# Minibinder variants against a bacterial bAvd-like domain-containing protein

Target sequence: MDIQTKTDIIHQKIYDFLLYIYPLLAKYPKFEKFSLQTATRNAILEMLQEVIKWDKTATKSHLYTVDTALQESKELLRLAHDLEYSAMNARHYGESCRKLKEIGVMLGEMIEEVKTRK

Starting binder sequence: GKEELEEKLKVVIRKLKLARKEFKKNGYSEELEAKVDALNEEFNALADQYLEANGAEDNEEAEAKVDKIIQALWFKVSKELD

Here is the predicted structure of the unmutated complex.
């Protein structure tokens, strides 16, 4: 599978994850609306923004930034789960981790591929 | 008033905590998720009313201060049921 096909796949997977996660984030307690909820939304949106920039420019730094944003997103979702917010219960947190792992595995392959290029 | 809204907030927070305990014990169900969704909507509506009762609507700094009070209430009440 070539890198353009992998790019198209992770772009769609990130977009589908946003469709999945947006309604869950909206159910966080109101006091998190401008804190954890927004921070988490922004981290996941950064994944989308940076995969588009990678696709349009072929610049490695954007691909690395997708990976950083992915790790940040996982940690912020874990925080909501550990704080016992009902929208990020064991079922939703588990599904989120599964979806992010699918993206992360392919992203890791892409990163290794670009590292071996001049 | 403000005290009545605080008591209503405490009631909803307790119900949400009990629902979280049920998730841990019995796992997912569609009925439990729908119940939690309704409770989250009730909590947020009460939080809006509490902000209004404290004169905090339409002022970001005042809203943030009242939100911290509600957050403290959330964790205090939740801890009482641990």
């Amino acid at each position: 599978m070539d890198i353009q096909t992998k790019t198209d796949i992770i772009h769609q997977k990130i977009y589908d994850f946003l469709l999945y996660i947006y309604p869950l984030l909206a159910k966080y307690p109101k006091f998190e609306k401008f804190s954890l909820q927004t921070a988490t939304r922004n981290a996941i949106l950064e994944m989308l923004q940076e995969v588009i920039k990678w696709d349009k420019t072929a610049t490695k730094s954007h691909l690395y930034t997708v990976d950083t944003a992915l790790q940040e997103s996982k940690e912020l979702l874990r925080l909501a789960h550990d704080l016992e917010y009902s929208a990020m219960n064991a079922r939703h947190y588990g599904e989120s981790c599964r979806k992010l792992k699918e993206i992360g595995v392919m992203l890791g392959e892409m990163i290794e591929e670009v590292k071996t290029r001049k | 008033g403000k005290e009545e809204l605080e008591e209503k907030l405490k009631v909803v927070i307790r119900k949400l905590k009990l629902a979280r305990k049920e998730f841990k014990k019995n796992g997912y169900s569609e009925e439990l998720e729908a119940k939690v969704d309704a409770l989250n909507e009730e909590f947020n509506a009460l939080a809006d009313q509490y902000l209004e009762a404290n004169g905090a609507e339409d002022n970001e700094e005042a809203e943030a201060k009242v939100d911290k009070i509600i957050q403290a209430l959330w964790f205090k009440v939740s801890k009482e049921l641990d």

All structures and outcomes here are computed rather than measured, so real binding may differ.

## Y28Q

Binder Y28 sits in a loop and rests against target R91. With glutamine in its place, predicted binding strength is far lower than for the starting design, which remains the template, the best design so far. The variant cannot be placed reliably on the target. The aromatic ring probably offers the arginine a broad surface that glutamine cannot supply.

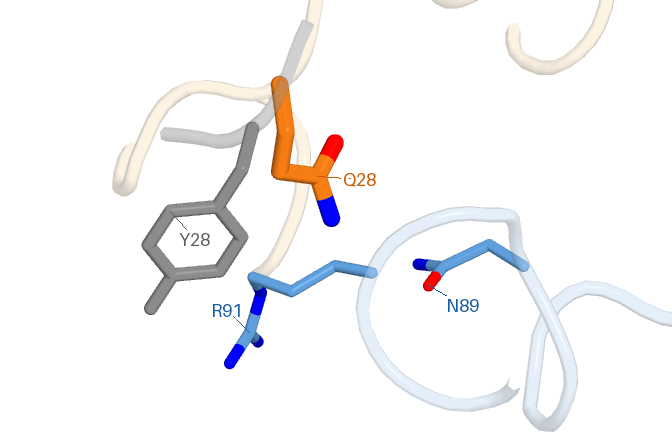
Y28Q beside target N89 and R91, with the old side chain gray, the new one orange and target residues blue. Throughout, dashed lines are the polar contacts of just the one model drawn; the discussion ignores those that don't recur across predictions.

## D67L

D67, on binder helix 3, lies against target F31. The leucine variant is predicted to bind far more avidly than the template. L67 reaches target K30, F31 and F34, suggesting that this largely nonpolar patch prefers a hydrocarbon to a carboxylate. Elsewhere, binder E33 and N40 gain hydrogen bonds and N44 meets target P29, while D37 loses its salt bridge to target K27. D67L is carried forward.

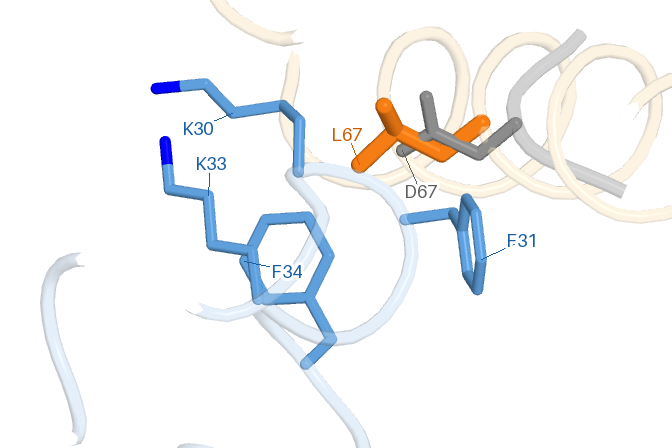
D67L with target K30, F31, K33 and F34.

## F43Y

This change adds a hydroxyl to F43, a helix 2 residue in contact with target P29 and F31. The predicted binding call is a large loss. No dependable bound arrangement emerges, and the template keeps F43. The hydroxyl may be hard to accommodate in this particular background, but there are no contacts to confirm that.

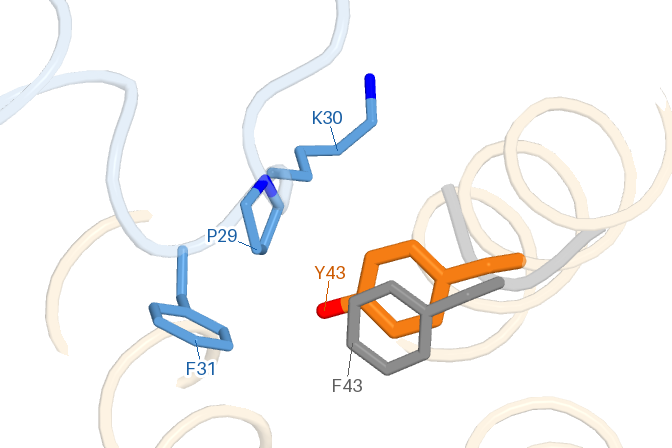
F43Y with target P29, K30 and F31.

## Q71D

Q71 on helix 3 leans on target F31 and here becomes aspartate. The modelled interface is likely much worse than the template's. D71 still touches F31, so the cost may lie in the chemistry of the contact: a short, charged side chain is a poorer neighbour for an aromatic ring than a longer, neutral one.

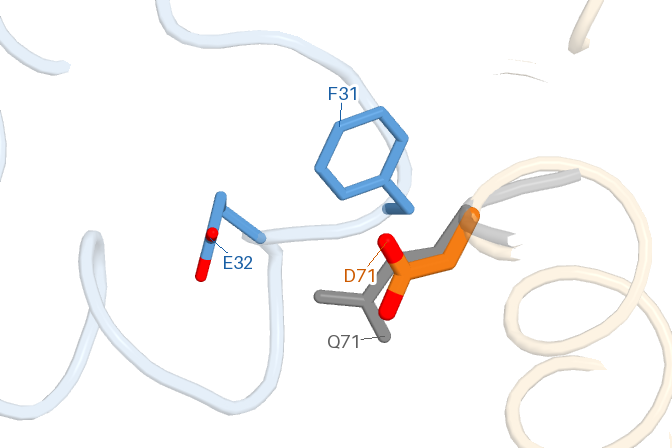
Q71D with target F31 and E32.

## W74V

Valine replaces W74 on helix 3, whose rings span target P29, F31 and Y85. Against the template, predicted binding is much weaker. The variant finds no convincing position on the target, plausibly because a small, branched side chain cannot cover the surface that tryptophan does.

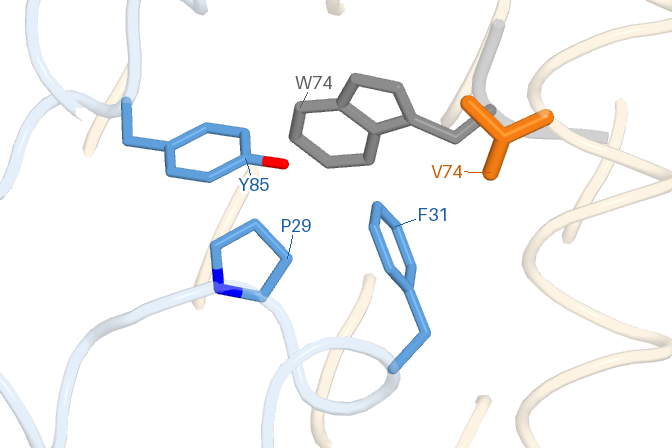
W74V with target P29, F31 and Y85.

## K24V/N44K/E60A/E63P

On helix 1, K24 forms a salt bridge with target E84. On helix 2, N44 hydrogen-bonds to the backbone of target Y28 and K30. On helix 3, E60 and E63 touch target F34, and E63 also pairs with target K33.

Computed binding strength seems far lower than for the template, and the bound arrangement is uncertain. Lost charge pairs, a lysine beside target K30 and a proline within a helix could all contribute, but their effects cannot be separated.

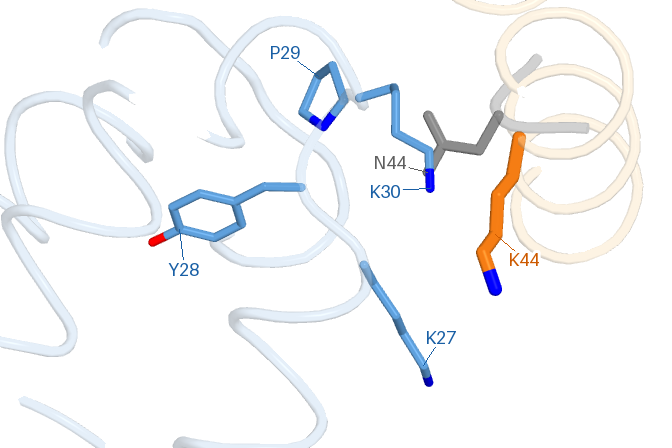
N44K, laid onto the earlier design's pose, with target K27, Y28, P29 and K30.

## A64L

A64 on helix 3 touches target F34. The leucine variant is expected to bind about as well as the template, and A64 stays. L64 meets the same ring, so the extra bulk apparently adds little. Binder K17 gains a salt bridge to target E84 and F75 reaches target Y85, while E33 loses its hydrogen bond to target N89.

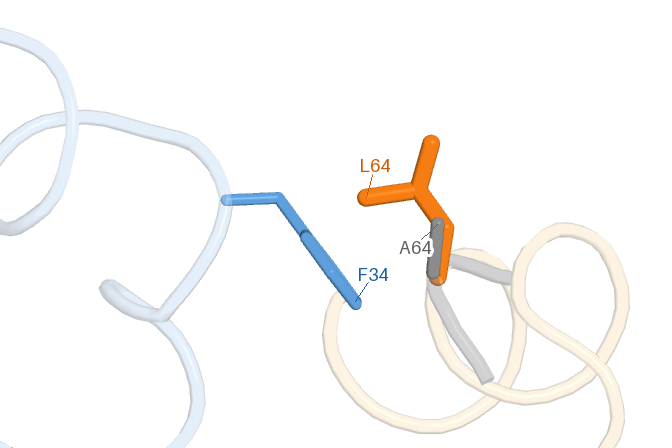
A64L with target F34.

## L67W

Tryptophan replaces the helix 3 leucine that contacts target K30, F31 and F34. The predicted call for binding is a loss. W67 keeps K30 and F31 but misses F34, suggesting that the large, rigid ring fits the patch less well. Polar contacts also shift: binder K17 and D37 gain salt bridges, while E33 loses its bridge to target R91.

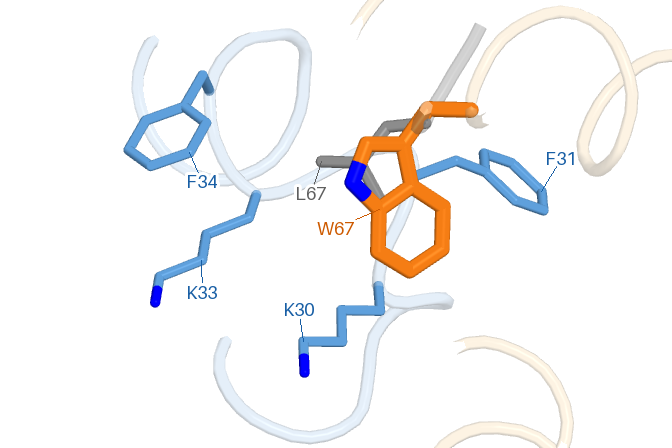
L67W with target K30, F31, K33 and F34.

## F23E/V36A/F43Y/A64K

In the template, F23 on helix 1 has no lasting target contact. On helix 2, V36 grazes target S86 and F43 rests on target P29 and F31. A64 on helix 3 touches target F34. The modelled interface is likely better than the template's, and all four changes are carried forward.

A36, Y43 and K64 keep their predecessors' partners, E23 brushes target N89 and A90, and binder K17 gains a salt bridge to target E84. These small differences do not clearly explain the gain. Since F43Y alone is strongly unfavorable, its effect seems to depend on the accompanying changes, none of which can be credited individually.

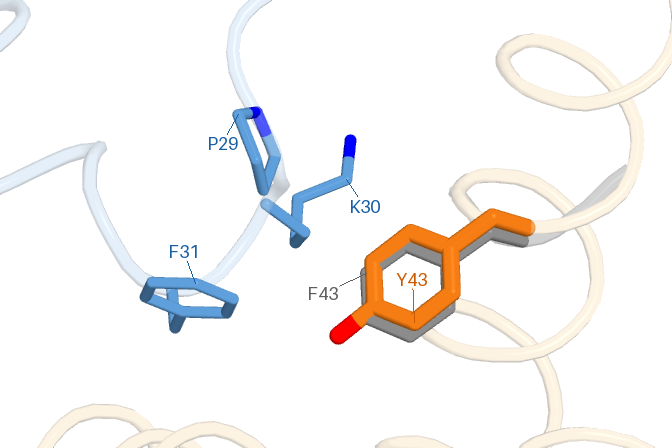
F43Y with target P29, K30 and F31.

## Q71Y

Tyrosine takes the place of Q71, a helix 3 neighbour of target F31. Compared with the template, expected binding is far weaker. Y71 still meets F31, but binder F75 loses its contacts with target F31 and L83. The new ring may crowd F75, one helical turn away. A regained hydrogen bond from binder E33 to target N89 does not compensate.

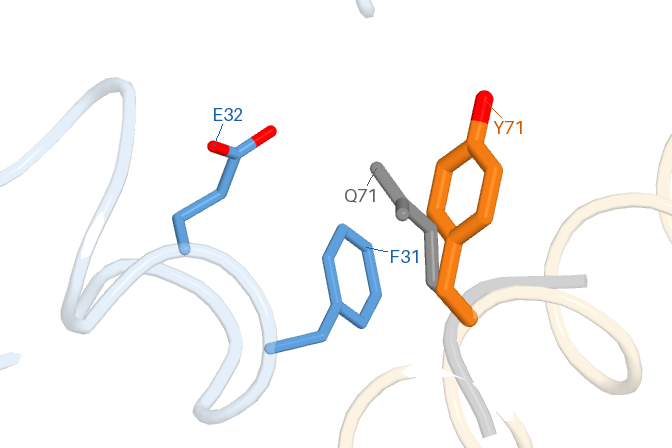
Q71Y with target F31 and E32.

## L16H/Y28E/Q71I/F75L

L16 on helix 1 skims target S86, and the binder's loop residue Y28 lies against target R91. On helix 3, Q71 and F75 share target F31, with F75 also reaching target L83. Predicted binding strength falls far below the template's.

H16 makes only glancing contacts, E28 touches target A90 and R91 and hydrogen-bonds to the R91 backbone, and I71 retains F31. L75 has no stable partner. Removing the rings at 28 and 75 is a plausible cause, though this variant isolates neither.

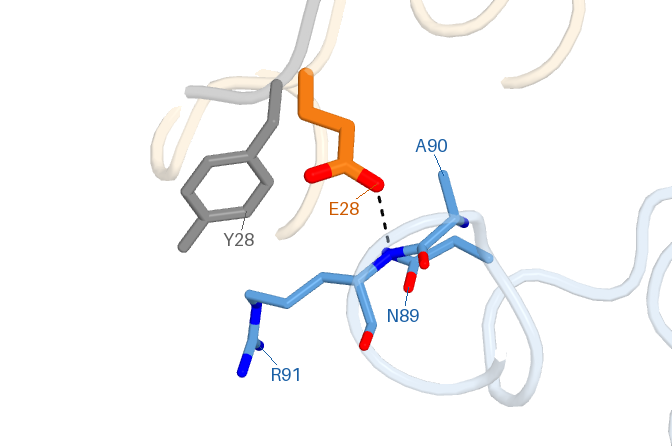
Y28E with target N89, A90 and R91.

## L16K

L16 on helix 1 has only a faint contact with target S86. The lysine variant is predicted to bind less avidly than the template. K16 touches S86 just as lightly, so the local contacts do not explain the result. The effect may be indirect, as binder E33 loses its salt bridge to target R91 while E23 engages target N89.

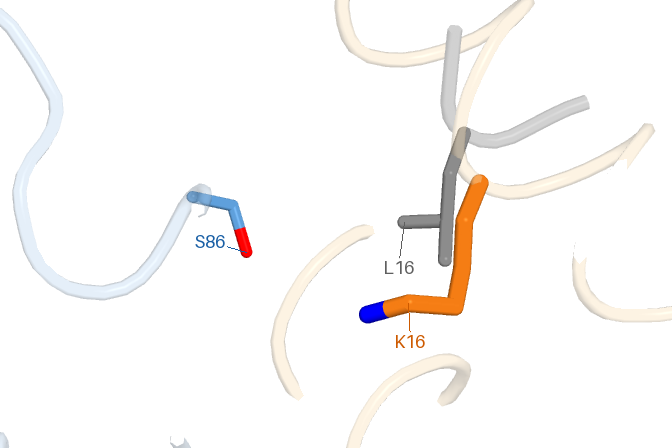
L16K with target S86.

## F75I

Isoleucine replaces F75, which extends from helix 3 to target F31 and L83. The computed binding call is a loss. I75 holds neither contact, although binder E23 now rests on target N89. Leucine also fails to keep these contacts, suggesting that the position needs the reach of the phenyl ring as well as its hydrophobicity.

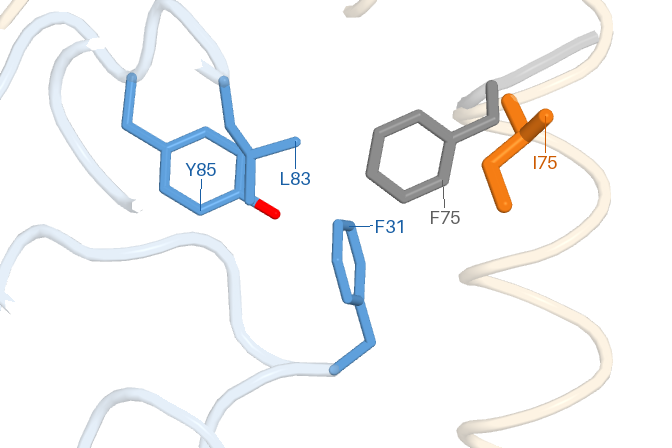
F75I with target F31, L83 and Y85.

## N40Q

N40 on helix 2 hydrogen-bonds to the backbone of target K27, and glutamine lengthens it by one methylene. The predicted interface is likely better than that of the template. Q40 trades the hydrogen bond for contact with target P29. Binder N44 also meets P29, and R20 gains a salt bridge to target E84. Fuller coverage of the proline ring may outweigh the lost bond. N40Q joins the template.

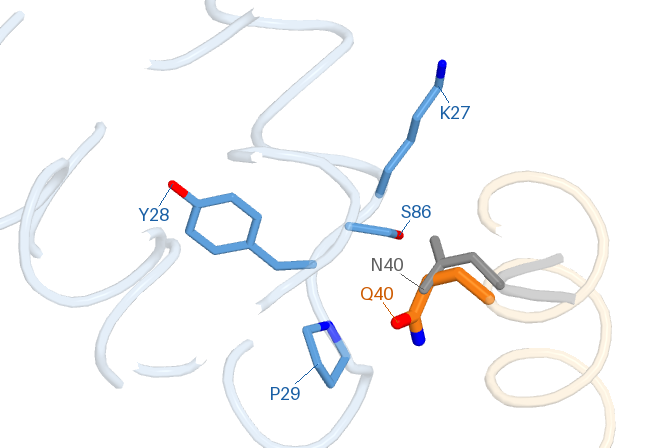
N40Q with target K27, Y28, P29 and S86.

## G1S/E33D/N44D/W74Y

G1, at the binder's N-terminus, has no regular target partner. On helix 2, E33 pairs with target R91 and hydrogen-bonds to H92, while N44 bonds to the backbone of target Y28 and K30 and touches P29. W74 on helix 3 covers target P29, F31 and Y85. Relative to the template, modelled binding is much weaker.

D33 gives up both partners for a hydrogen bond to target N89, and D44 retains only K30. Binder Q40, D44 and Y74 all miss P29. Uncovering this proline and losing the R91 pairing may both matter, but no single change can be blamed.

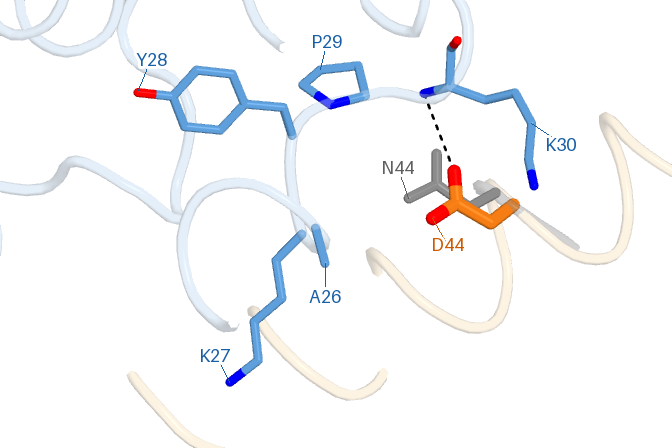
N44D with target A26, K27, Y28, P29 and K30.

## K17L/E60H/E63D/L67E

K17 on helix 1 forms a salt bridge with target E84. On helix 3, E60, E63 and L67 all contact target F34, with E63 also pairing with target K33 and L67 touching target K30 and F31. Binding strength is predicted to be far lower than for the template.

L17 only grazes E84, H60 and D63 lose consistent contact, and E67 keeps just F31. These helix 3 positions thus all let go of F34. An acid at 67 probably suits the patch poorly, as with D67, although the other changes may share the cost.

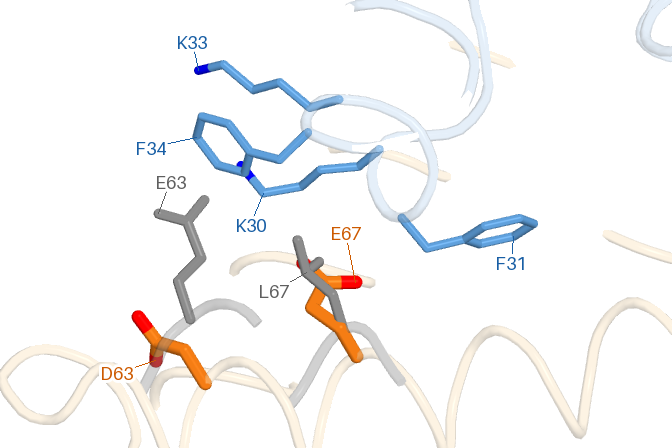
L67E and E63D with target K30, F31, K33 and F34.

## L67M

Methionine puts an unbranched side chain where L67 on helix 3 meets target K30, F31 and F34. The variant is expected to bind less avidly than the template. Like tryptophan, M67 keeps K30 and F31 but loses F34, and binder E63 lies less closely against target K33. Leucine's branched shape seems to matter alongside its nonpolar character.

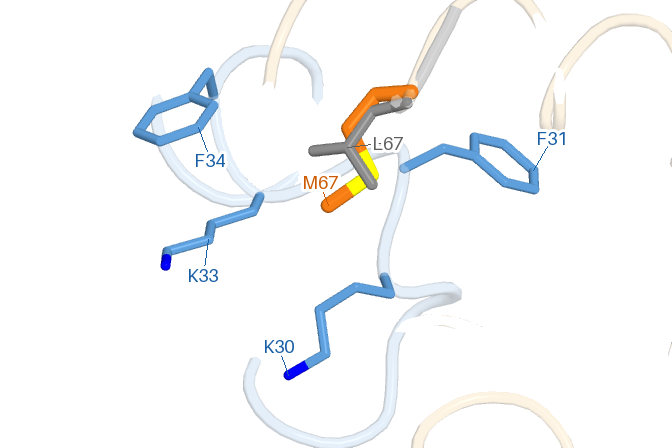
L67M with target K30, F31, K33 and F34.

## A36E/D37L/E63R/L67V

On helix 2, A36 brushes target S86 and D37 pairs with target K27. On helix 3, E63 pairs with target K33, and L67 sits among target K30, F31 and F34. The predicted binding call is a large loss, with no trustworthy placement on the target. Possible causes include removing the acids that face the target's lysines, setting an arginine beside K33 and shortening the side chain at 67.

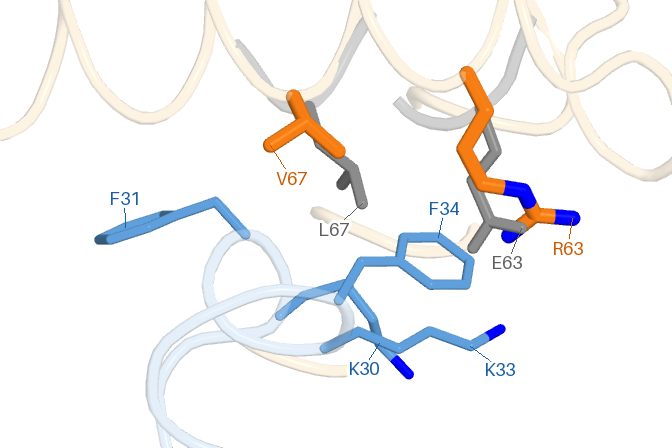
L67V and E63R, laid onto the earlier design's pose, with target K30, F31, K33 and F34.

## F23E/V36A/N40Q/F43Y/A64K/D67L

The best design overall combines D67L, F23E/V36A/F43Y/A64K and N40Q. It is predicted to bind far better than the starting design, and its interface is modelled with confidence.

Final binder sequence: GKEELEEKLKVVIRKLKLARKEEKKNGYSEELEAKADALQEEYNALADQYLEANGAEDNEEAEKKVLKIIQALWFKVSKELD

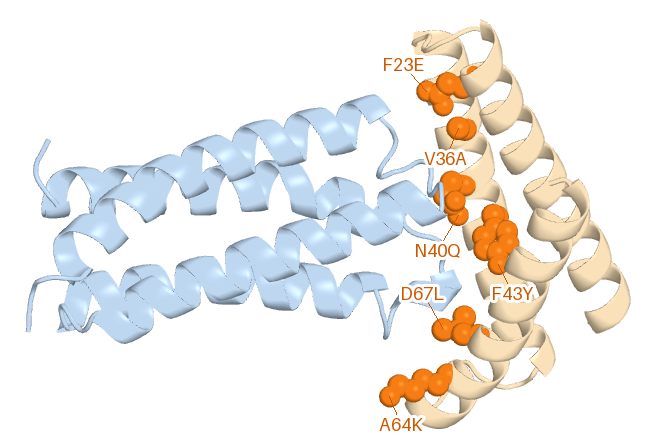
The whole final complex, with the target pale blue, the binder pale orange and side chains that differ from the start as orange spheres.

## What the predictions favor against this target

The predictions favor close, mostly nonpolar coverage of target P29, F31 and F34. On binder helix 3, that means leucine at 67, tryptophan at 74 and phenylalanine at 75, with glutamine at 71 preferred to aspartate or tyrosine. On helix 2, glutamine at 40 and an aromatic ring at 43 cover P29, while asparagine at 44 bonds to the target backbone. Tyrosine at 43 is favored only in combination with other changes. Position 64 is more permissive, with alanine, leucine and lysine all reaching F34.

Around this core, the favored design matches the target's charges. Binder D37, D48 and E63 face target K27, K30 and K33, and binder K17, R20 and K24 gather around target E84. Target R91 is held by binder E33 and the ring of binder Y28. These salt bridges are not tested singly, so their individual value is uncertain.

The predictions argue against acids beside target F31, smaller nonaromatic side chains at binder positions 28, 74 and 75, lysine at 16, and replacements at 67 that give up target F34, even hydrophobic ones.